Scientist: The target is NAD(+) diphosphatase from asterids.

Its sequence is: MLRLSSTPMSMSSRPKLEVGVSTFLLKGNKVLLGRRRFTSVGSGSFSLPGGHLEFGESFELCAVREVKEETGLDIRGLRFLTVTNDVVSEPKPVQLINVLMCAVPVDPNQKAINLEPEKCDGWDWYDWNDLPRPIFGPVEDAIHRGLDPFLFN

The starting minibinder is: SAERKRRQREMLEAGQRVLADTVEVAKYFLEELGDDPDDEDILDLQEVIREMREAFERIDRALRQ

Folding the sequences together gives this model.
């Protein structure tokens, strides 16, 4: 006789939701990337400037604030590109809605400053056709699926 | 070029699909936060949904050109 057994799946362990904004800051054919610190989530991978959306912020205001806080750069020409929504792990799963914007620096000669050195190893401009590896997973997956921040620029 | 326009259209259409899916994810989490209209997390998430819907409409208009 075949035995059928099912255990209801628990819904009590759903990940927490975080909402962030990250910015492809474009200069010529280059994008600004920084390597995440080895001891943080996604450590060792290259990522965009960005952070959590705050109460009352638009996506554009969040992008401006986060780029300024992390790099000291002023930006303009904000454009929405896409969103990603992924579970990012460790130590606990988090559902991350990450809004991807693009922009250009107000002054292309201004140098980025590493203003949050506990989170990032520094900022540099990388050729879009020769990006450093590895790229932070959600961003790399979006690129693999066809995201091109220069396509409308 | 025709190739560039095709790629632009494909990227726009993919973006609309991701936006629609992401709105549904956000609505699910909004239900988990309850219905307190003054809850700061609920207000942020409602604004996120509103912004994503506006982005969807902008893309829709661009696809008509």
């Amino acid at each position: 006789m075949l035995r059928l057994s099912s255990t209801p799946m628990s819904m009590s362990s759903r990940p927490k939701l975080e909402v962030g904004v990250s910015t492809f800051l474009l200069k010529g054919n280059k994008v600004l990337l920084g390597r995440r610190r080895f001891t943080s989530v996604g450590s060792g991978s290259f990522s965009l400037p960005g952070g959590h959306l705050e109460f009352g912020e638009s996506f554009e205001l969040c992008a401006v604030r986060e780029v300024k806080e992390e790099t000291g750069l002023d930006i303009r020409g904000l454009r929405f590109l896409t969103v990603t929504n992924d579970v990012v792990s460790e130590p606990k799963p988090v559902q991350l809605i990450n809004v991807l914007m693009c922009a250009v620096p107000v002054d292309p000669n201004q140098k980025a400053i590493n203003l949050e050195p506990e989170k990032c190893d520094g900022w540099d401009w990388y050729d879009w056709n020769d990006l450093p590896r590895p790229i932070f997973g959600p961003v790399e997956d979006a690129i693999h699926r066809g995201l091109d921040p220069f396509l409308f620029n | 070029s025709a190739e560039r326009k095709r790629r632009q259209r494909e990227m726009l259409e993919a973006g609309q699909r991701v936006l629609a899916d992401t709105v549904e994810v956000a609505k699910y989490f909004l239900e988990e936060l309850g219905d307190d209209p003054d809850d700061e997390d609920i207000l942020d998430l409602q604004e996120v949904i509103r912004e994503m819907r506006e982005a969807f409409e902008r893309i829709d208009r661009a696809l008509r050109q």

Colleague: The structures and binding effects here are all model predictions, so experiments might show something different.

Scientist: Does L12V, in the binder's first helix, reduce its affinity for the target?

Colleague: Yes, predicted affinity drops sharply. Leu12 rests against the target's Phe152, and with valine no reliable bound arrangement emerges. The shorter side chain may fall short of that ring, and valine also suits a helix less well.

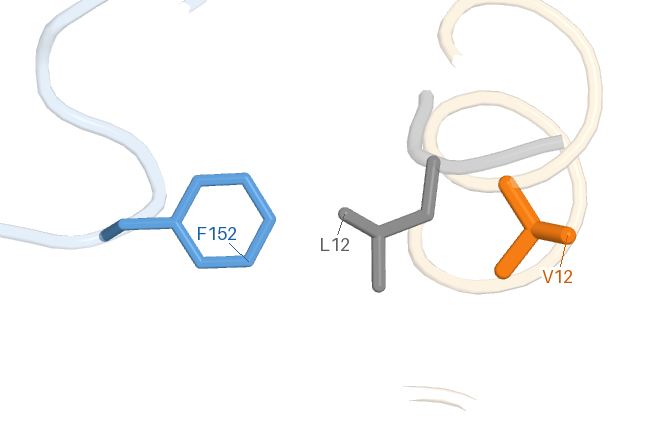
L12V overlaid on the template's pose by target Phe152, with the old side chain gray, the new one orange and target residues blue. Dashes in these pictures mark polar contacts in a single prediction; only those that persist from model to model count as bonds in the text.

Scientist: Would Q8Y, a turn earlier, be a step backward?

Colleague: Yes, modelled binding worsens. Gln8 hydrogen-bonds to the backbone of target Leu151 and touches Phe152. The variant's placement is uncertain, but a rigid tyrosine probably cannot reproduce that bond.

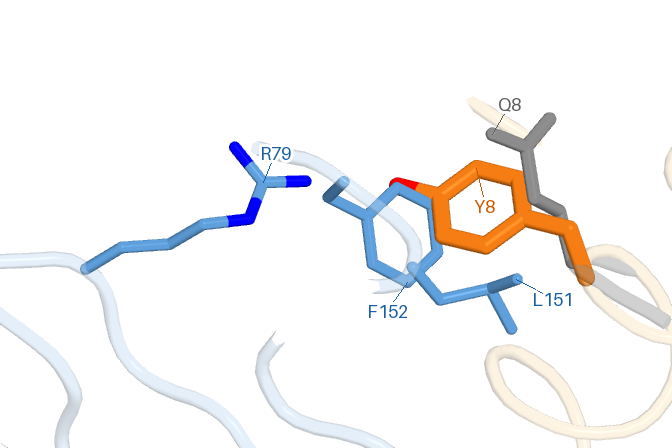
Q8Y overlaid on the template's pose, with target Arg79, Leu151 and Phe152.

Scientist: Say we put in Q8V instead. Gain, loss, or no real change?

Colleague: A large predicted loss, with no dependable pose. Valine's side chain has no polar group to offer the backbone of target Leu151, and less reach toward Phe152, which may explain it.

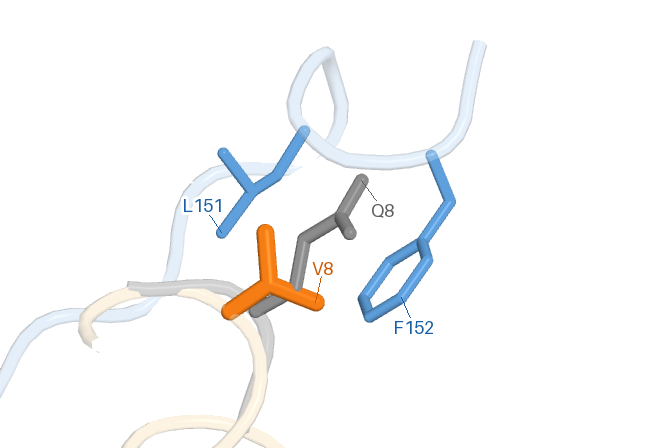
Q8V overlaid on the template's pose, with target Leu151 and Phe152.

Scientist: With T22I, further along the first helix, is binding tightened or loosened?

Colleague: Greatly loosened, by the look of the prediction. Thr22 lies against Val83 and Ile97 on the target's strands and hydrogen-bonds to Asn85. The variant has no clear placement; removing the hydroxyl likely leaves that asparagine without its partner.

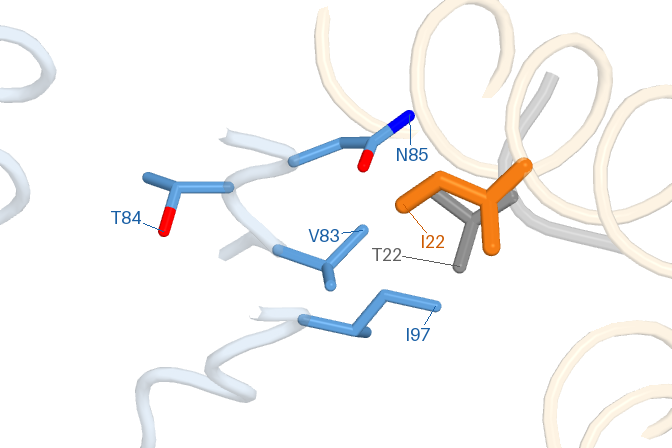
T22I with target Val83, Thr84, Asn85 and Ile97.

Scientist: What does R7E, early in that helix, do to the strength of the complex?

Colleague: It is predicted to weaken it severely. Arg7 forms a salt bridge with target Asp148 and leans on Leu151. Glutamate's contacts are unresolved, but it would presumably turn attraction to the aspartate into repulsion.

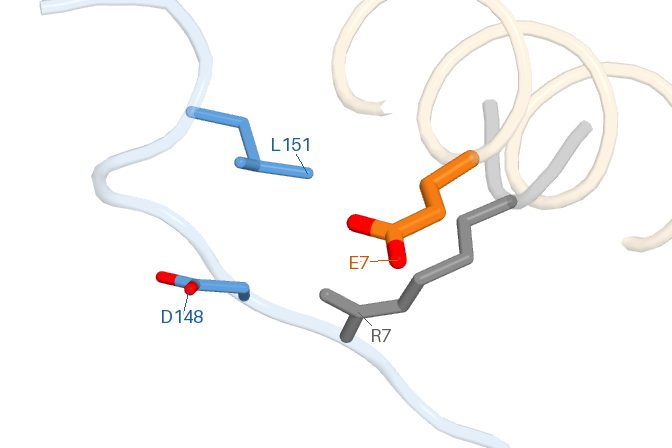
R7E with target Asp148 and Leu151.

Scientist: Does F29W, late in the first helix, enhance affinity over the template?

Colleague: No, computed affinity is diminished. Phe29 sits among target Pro15, Leu17 and Gln95, whereas tryptophan meets Arg14 in a shifted pose. Contacts form elsewhere, including binder Glu47 with target Phe55, but the binder's Arg4 loses its hydrogen bond to target Leu151, and its Met11 leaves target Asp148 and Leu151. The larger ring may not fit the original site.

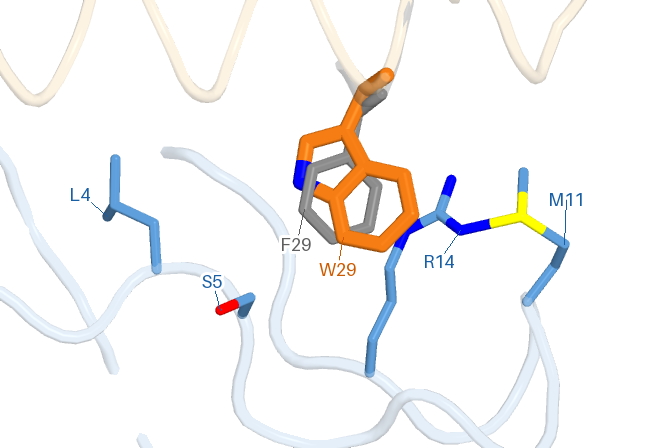
F29W with the old binder overlaid on the new pose, showing target Leu4, Ser5, Met11 and Arg14.

Scientist: Does Q8F reduce the binder's affinity?

Colleague: Yes, by a wide margin in the prediction, and the pose is doubtful. Phenylalanine might seem a good neighbor for target Phe152, but its ring cannot replace the hydrogen bond from binder Gln8, which is probably the cost.

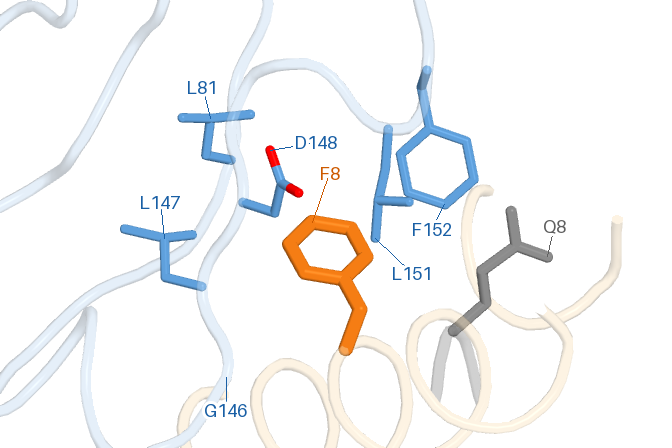
Q8F with target residues including Leu147, Asp148, Leu151 and Phe152.

Scientist: Would R4Y, near the binder's N-terminus, set it back?

Colleague: Yes, expected binding gets much worse. Arg4 hydrogen-bonds to the backbone of target Phe150 and Leu151, while the tyrosine variant finds no convincing position. Arginine's flexible chain and multiple donors seem suited to this loop in a way one hydroxyl is not.

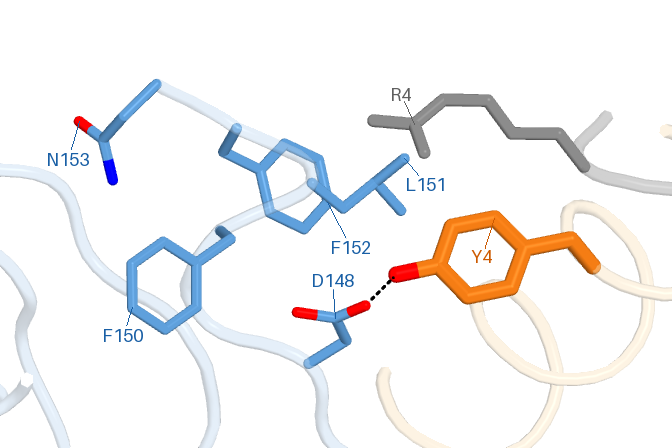
R4Y with target Asp148, Phe150, Leu151, Phe152 and Asn153.

Scientist: Say we engineer in F29L. Gain, loss, or no real change?

Colleague: A predicted loss. Leucine cannot be placed reliably, but it may fill the space by target Pro15, Leu17 and Gln95 less well. Since tryptophan also loses, phenylalanine's particular size and shape appear to matter.

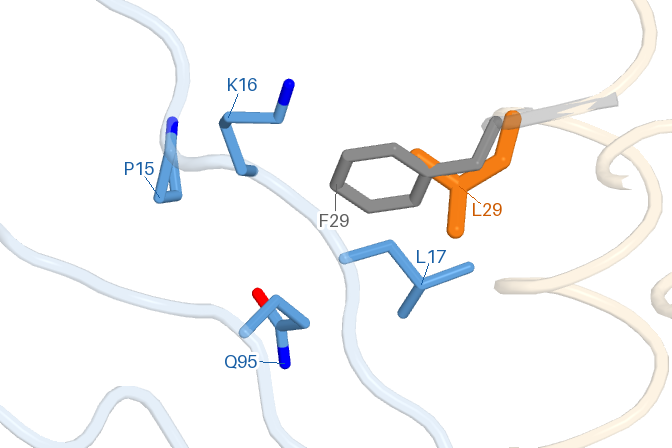
F29L overlaid on the template's pose, with target Pro15, Lys16, Leu17 and Gln95.

Scientist: With L12G, is binding tightened or loosened?

Colleague: Much loosened in the model, with no settled pose. Glycine removes the side chain that meets target Phe152 and makes helices more flexible. As with valine, either lost packing or a less stable helix could be responsible.

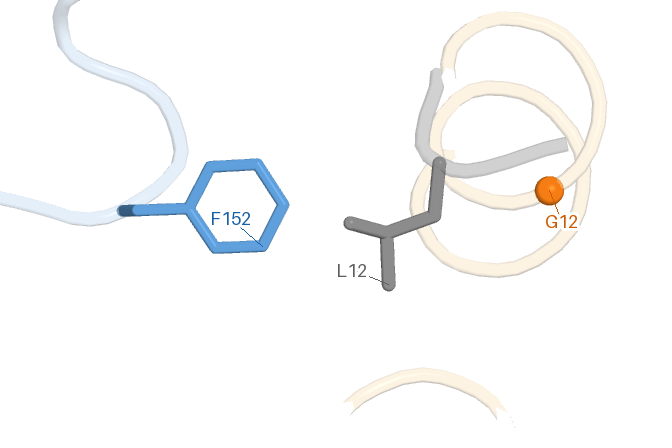
L12G overlaid on the template's pose, with target Phe152.

Scientist: What does Q8M do to the complex?

Colleague: It weakens the modelled complex greatly and leaves its geometry uncertain. Methionine is about as long as glutamine but lacks the amide, which again points to the hydrogen bond with target Leu151.

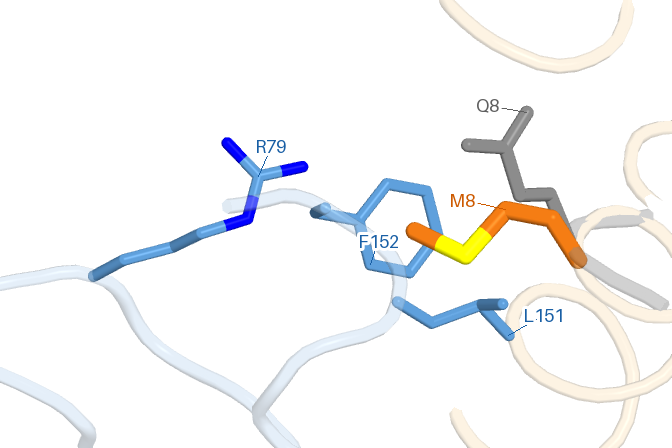
Q8M overlaid on the template's pose, with target Arg79, Leu151 and Phe152.

Scientist: Does D35M, in the loop between the binder's helices, enhance affinity over the template?

Colleague: Yes, predicted affinity is greatly enhanced, and this variant becomes the template. Asp35 has no lasting contact with the target, while methionine reaches its Leu17. A flexible, nonpolar chain plausibly covers that leucine better than a carboxylate can.

The pose also shifts. Binder Tyr28, Asp41 and Asp44 now meet target Leu4, Leu17 and Val19, respectively. Binder Leu12 parts from target Phe152, and binder Leu19 from target Phe80 and Val83, so the gain may reflect the whole rearrangement.

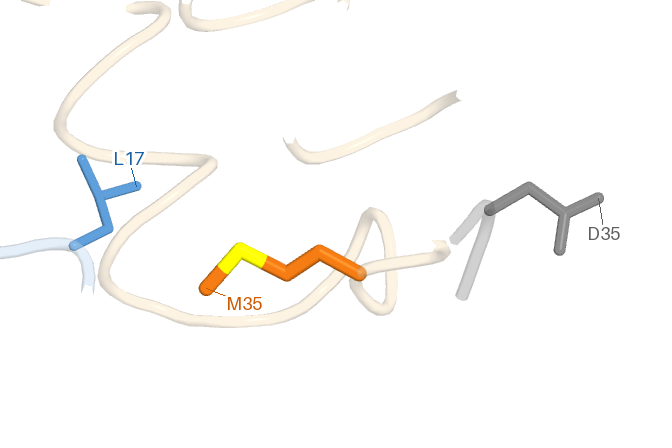
D35M with the old binder overlaid on the new pose, showing target Leu17.

Scientist: On that template, does R7I reduce affinity?

Colleague: Yes, computed affinity falls steeply, and no trustworthy pose remains. Isoleucine could in principle touch target Leu151 but cannot form the salt bridge to Asp148. Together with R7E, this suggests that losing the positive charge is costly even without repulsion.

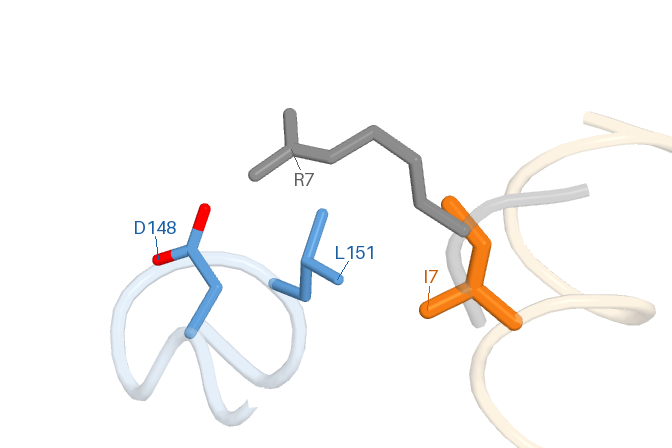
R7I with target Asp148 and Leu151.

Scientist: Would Q8W be a step backward?

Colleague: Yes, predicted binding is far worse. In this template Gln8 still bonds to the backbone of target Leu151 and lies against both Leu151 and Phe152. Tryptophan's position is unclear; it has a hydrogen-bond donor, but on a bulky ring that probably cannot present it as glutamine does.

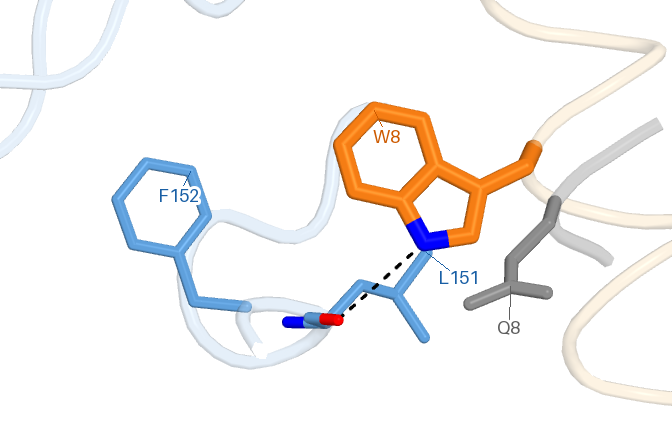
Q8W with target Leu151 and Phe152.

Scientist: Say we introduce D44I in the second helix. Gain, loss, or no real change?

Colleague: A predicted gain, so this mutation joins D35M in the template. Asp44 touches target Val19 and Leu53; isoleucine keeps both and adds Phe55. That hydrophobic patch likely prefers a nonpolar partner to a charge.

Elsewhere, binder Arg4 gains a hydrogen bond to the backbone of target Asn153, and binder Val18 reaches target Thr84 and Asn85. Binder Asp41 lets go of target Leu17, and binder Val48 of target Val83 and Val99.

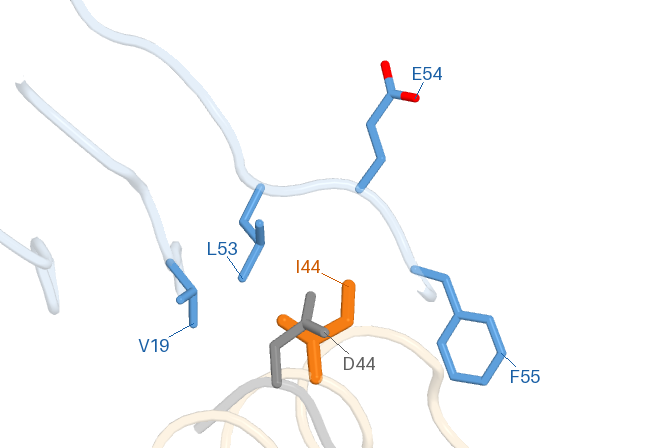
D44I with target Val19, Leu53, Glu54 and Phe55.

Scientist: With G34Q, in the binder's loop, is binding tightened or loosened?

Colleague: Loosened, going by the prediction, so the template stays. Gly34 only grazes target Arg14, and glutamine finds no consistent partner. The pose shifts, restoring contacts such as binder Leu12 with target Phe152 and breaking others, including the bond from binder Arg4 to target Asn153. The local contacts don't explain the loss; perhaps glycine permits a turn that glutamine strains.

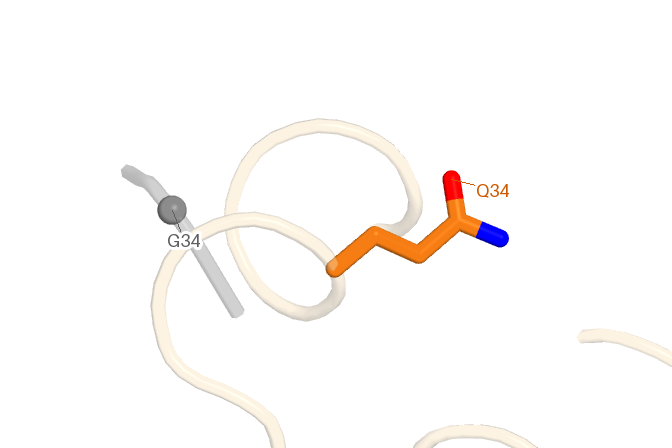
G34Q with the old binder overlaid on the new pose and no target residue near enough to draw.

Scientist: Which design comes out best overall?

Colleague: The one carrying D35M and D44I, which has a confidently modelled interface and is predicted to bind far better than the start.

Its sequence is: SAERKRRQREMLEAGQRVLADTVEVAKYFLEELGMDPDDEDILILQEVIREMREAFERIDRALRQ

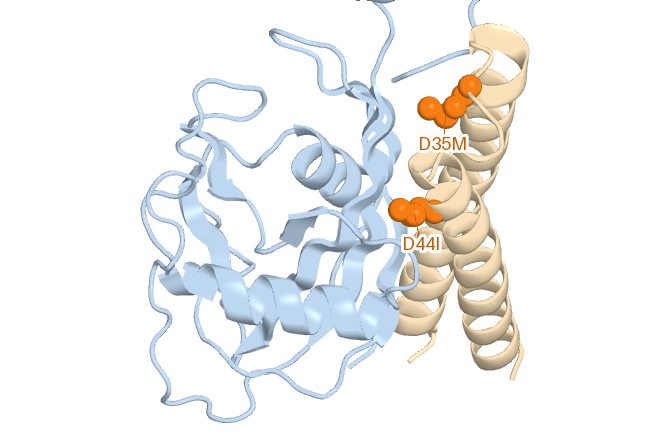
The whole final complex, with the target pale blue, the binder pale orange, and binder Met35 and Ile44 as orange spheres.

Scientist: So what does this target want from a binder?

Colleague: The predictions favor specific polar anchors along the first helix. The target's C-terminal loop takes arginine at binder position 4 and glutamine at 8 for its backbone, and arginine at 7 for its Asp148. Threonine at 22 supplies a hydroxyl for target Asn85.

Around these, they favor well-fitted nonpolar side chains: phenylalanine at 29 and methionine at 35 against target Leu17, and isoleucine at 44 against target Val19, Leu53 and Phe55. The binder's Met52, Phe56 and Ile59 also cover target Phe80, though no step tests them. Leucine at 12 and glycine at 34 are worth keeping, although neither makes a firm contact in the final complex.

They disfavor trading a polar anchor for a hydrophobic or aromatic residue, reversing the charge at 7, or resizing the side chain at 29. Added hydrophobicity helps predicted binding here where it replaces an aspartate that has no salt bridge to the target and lies near nonpolar surface.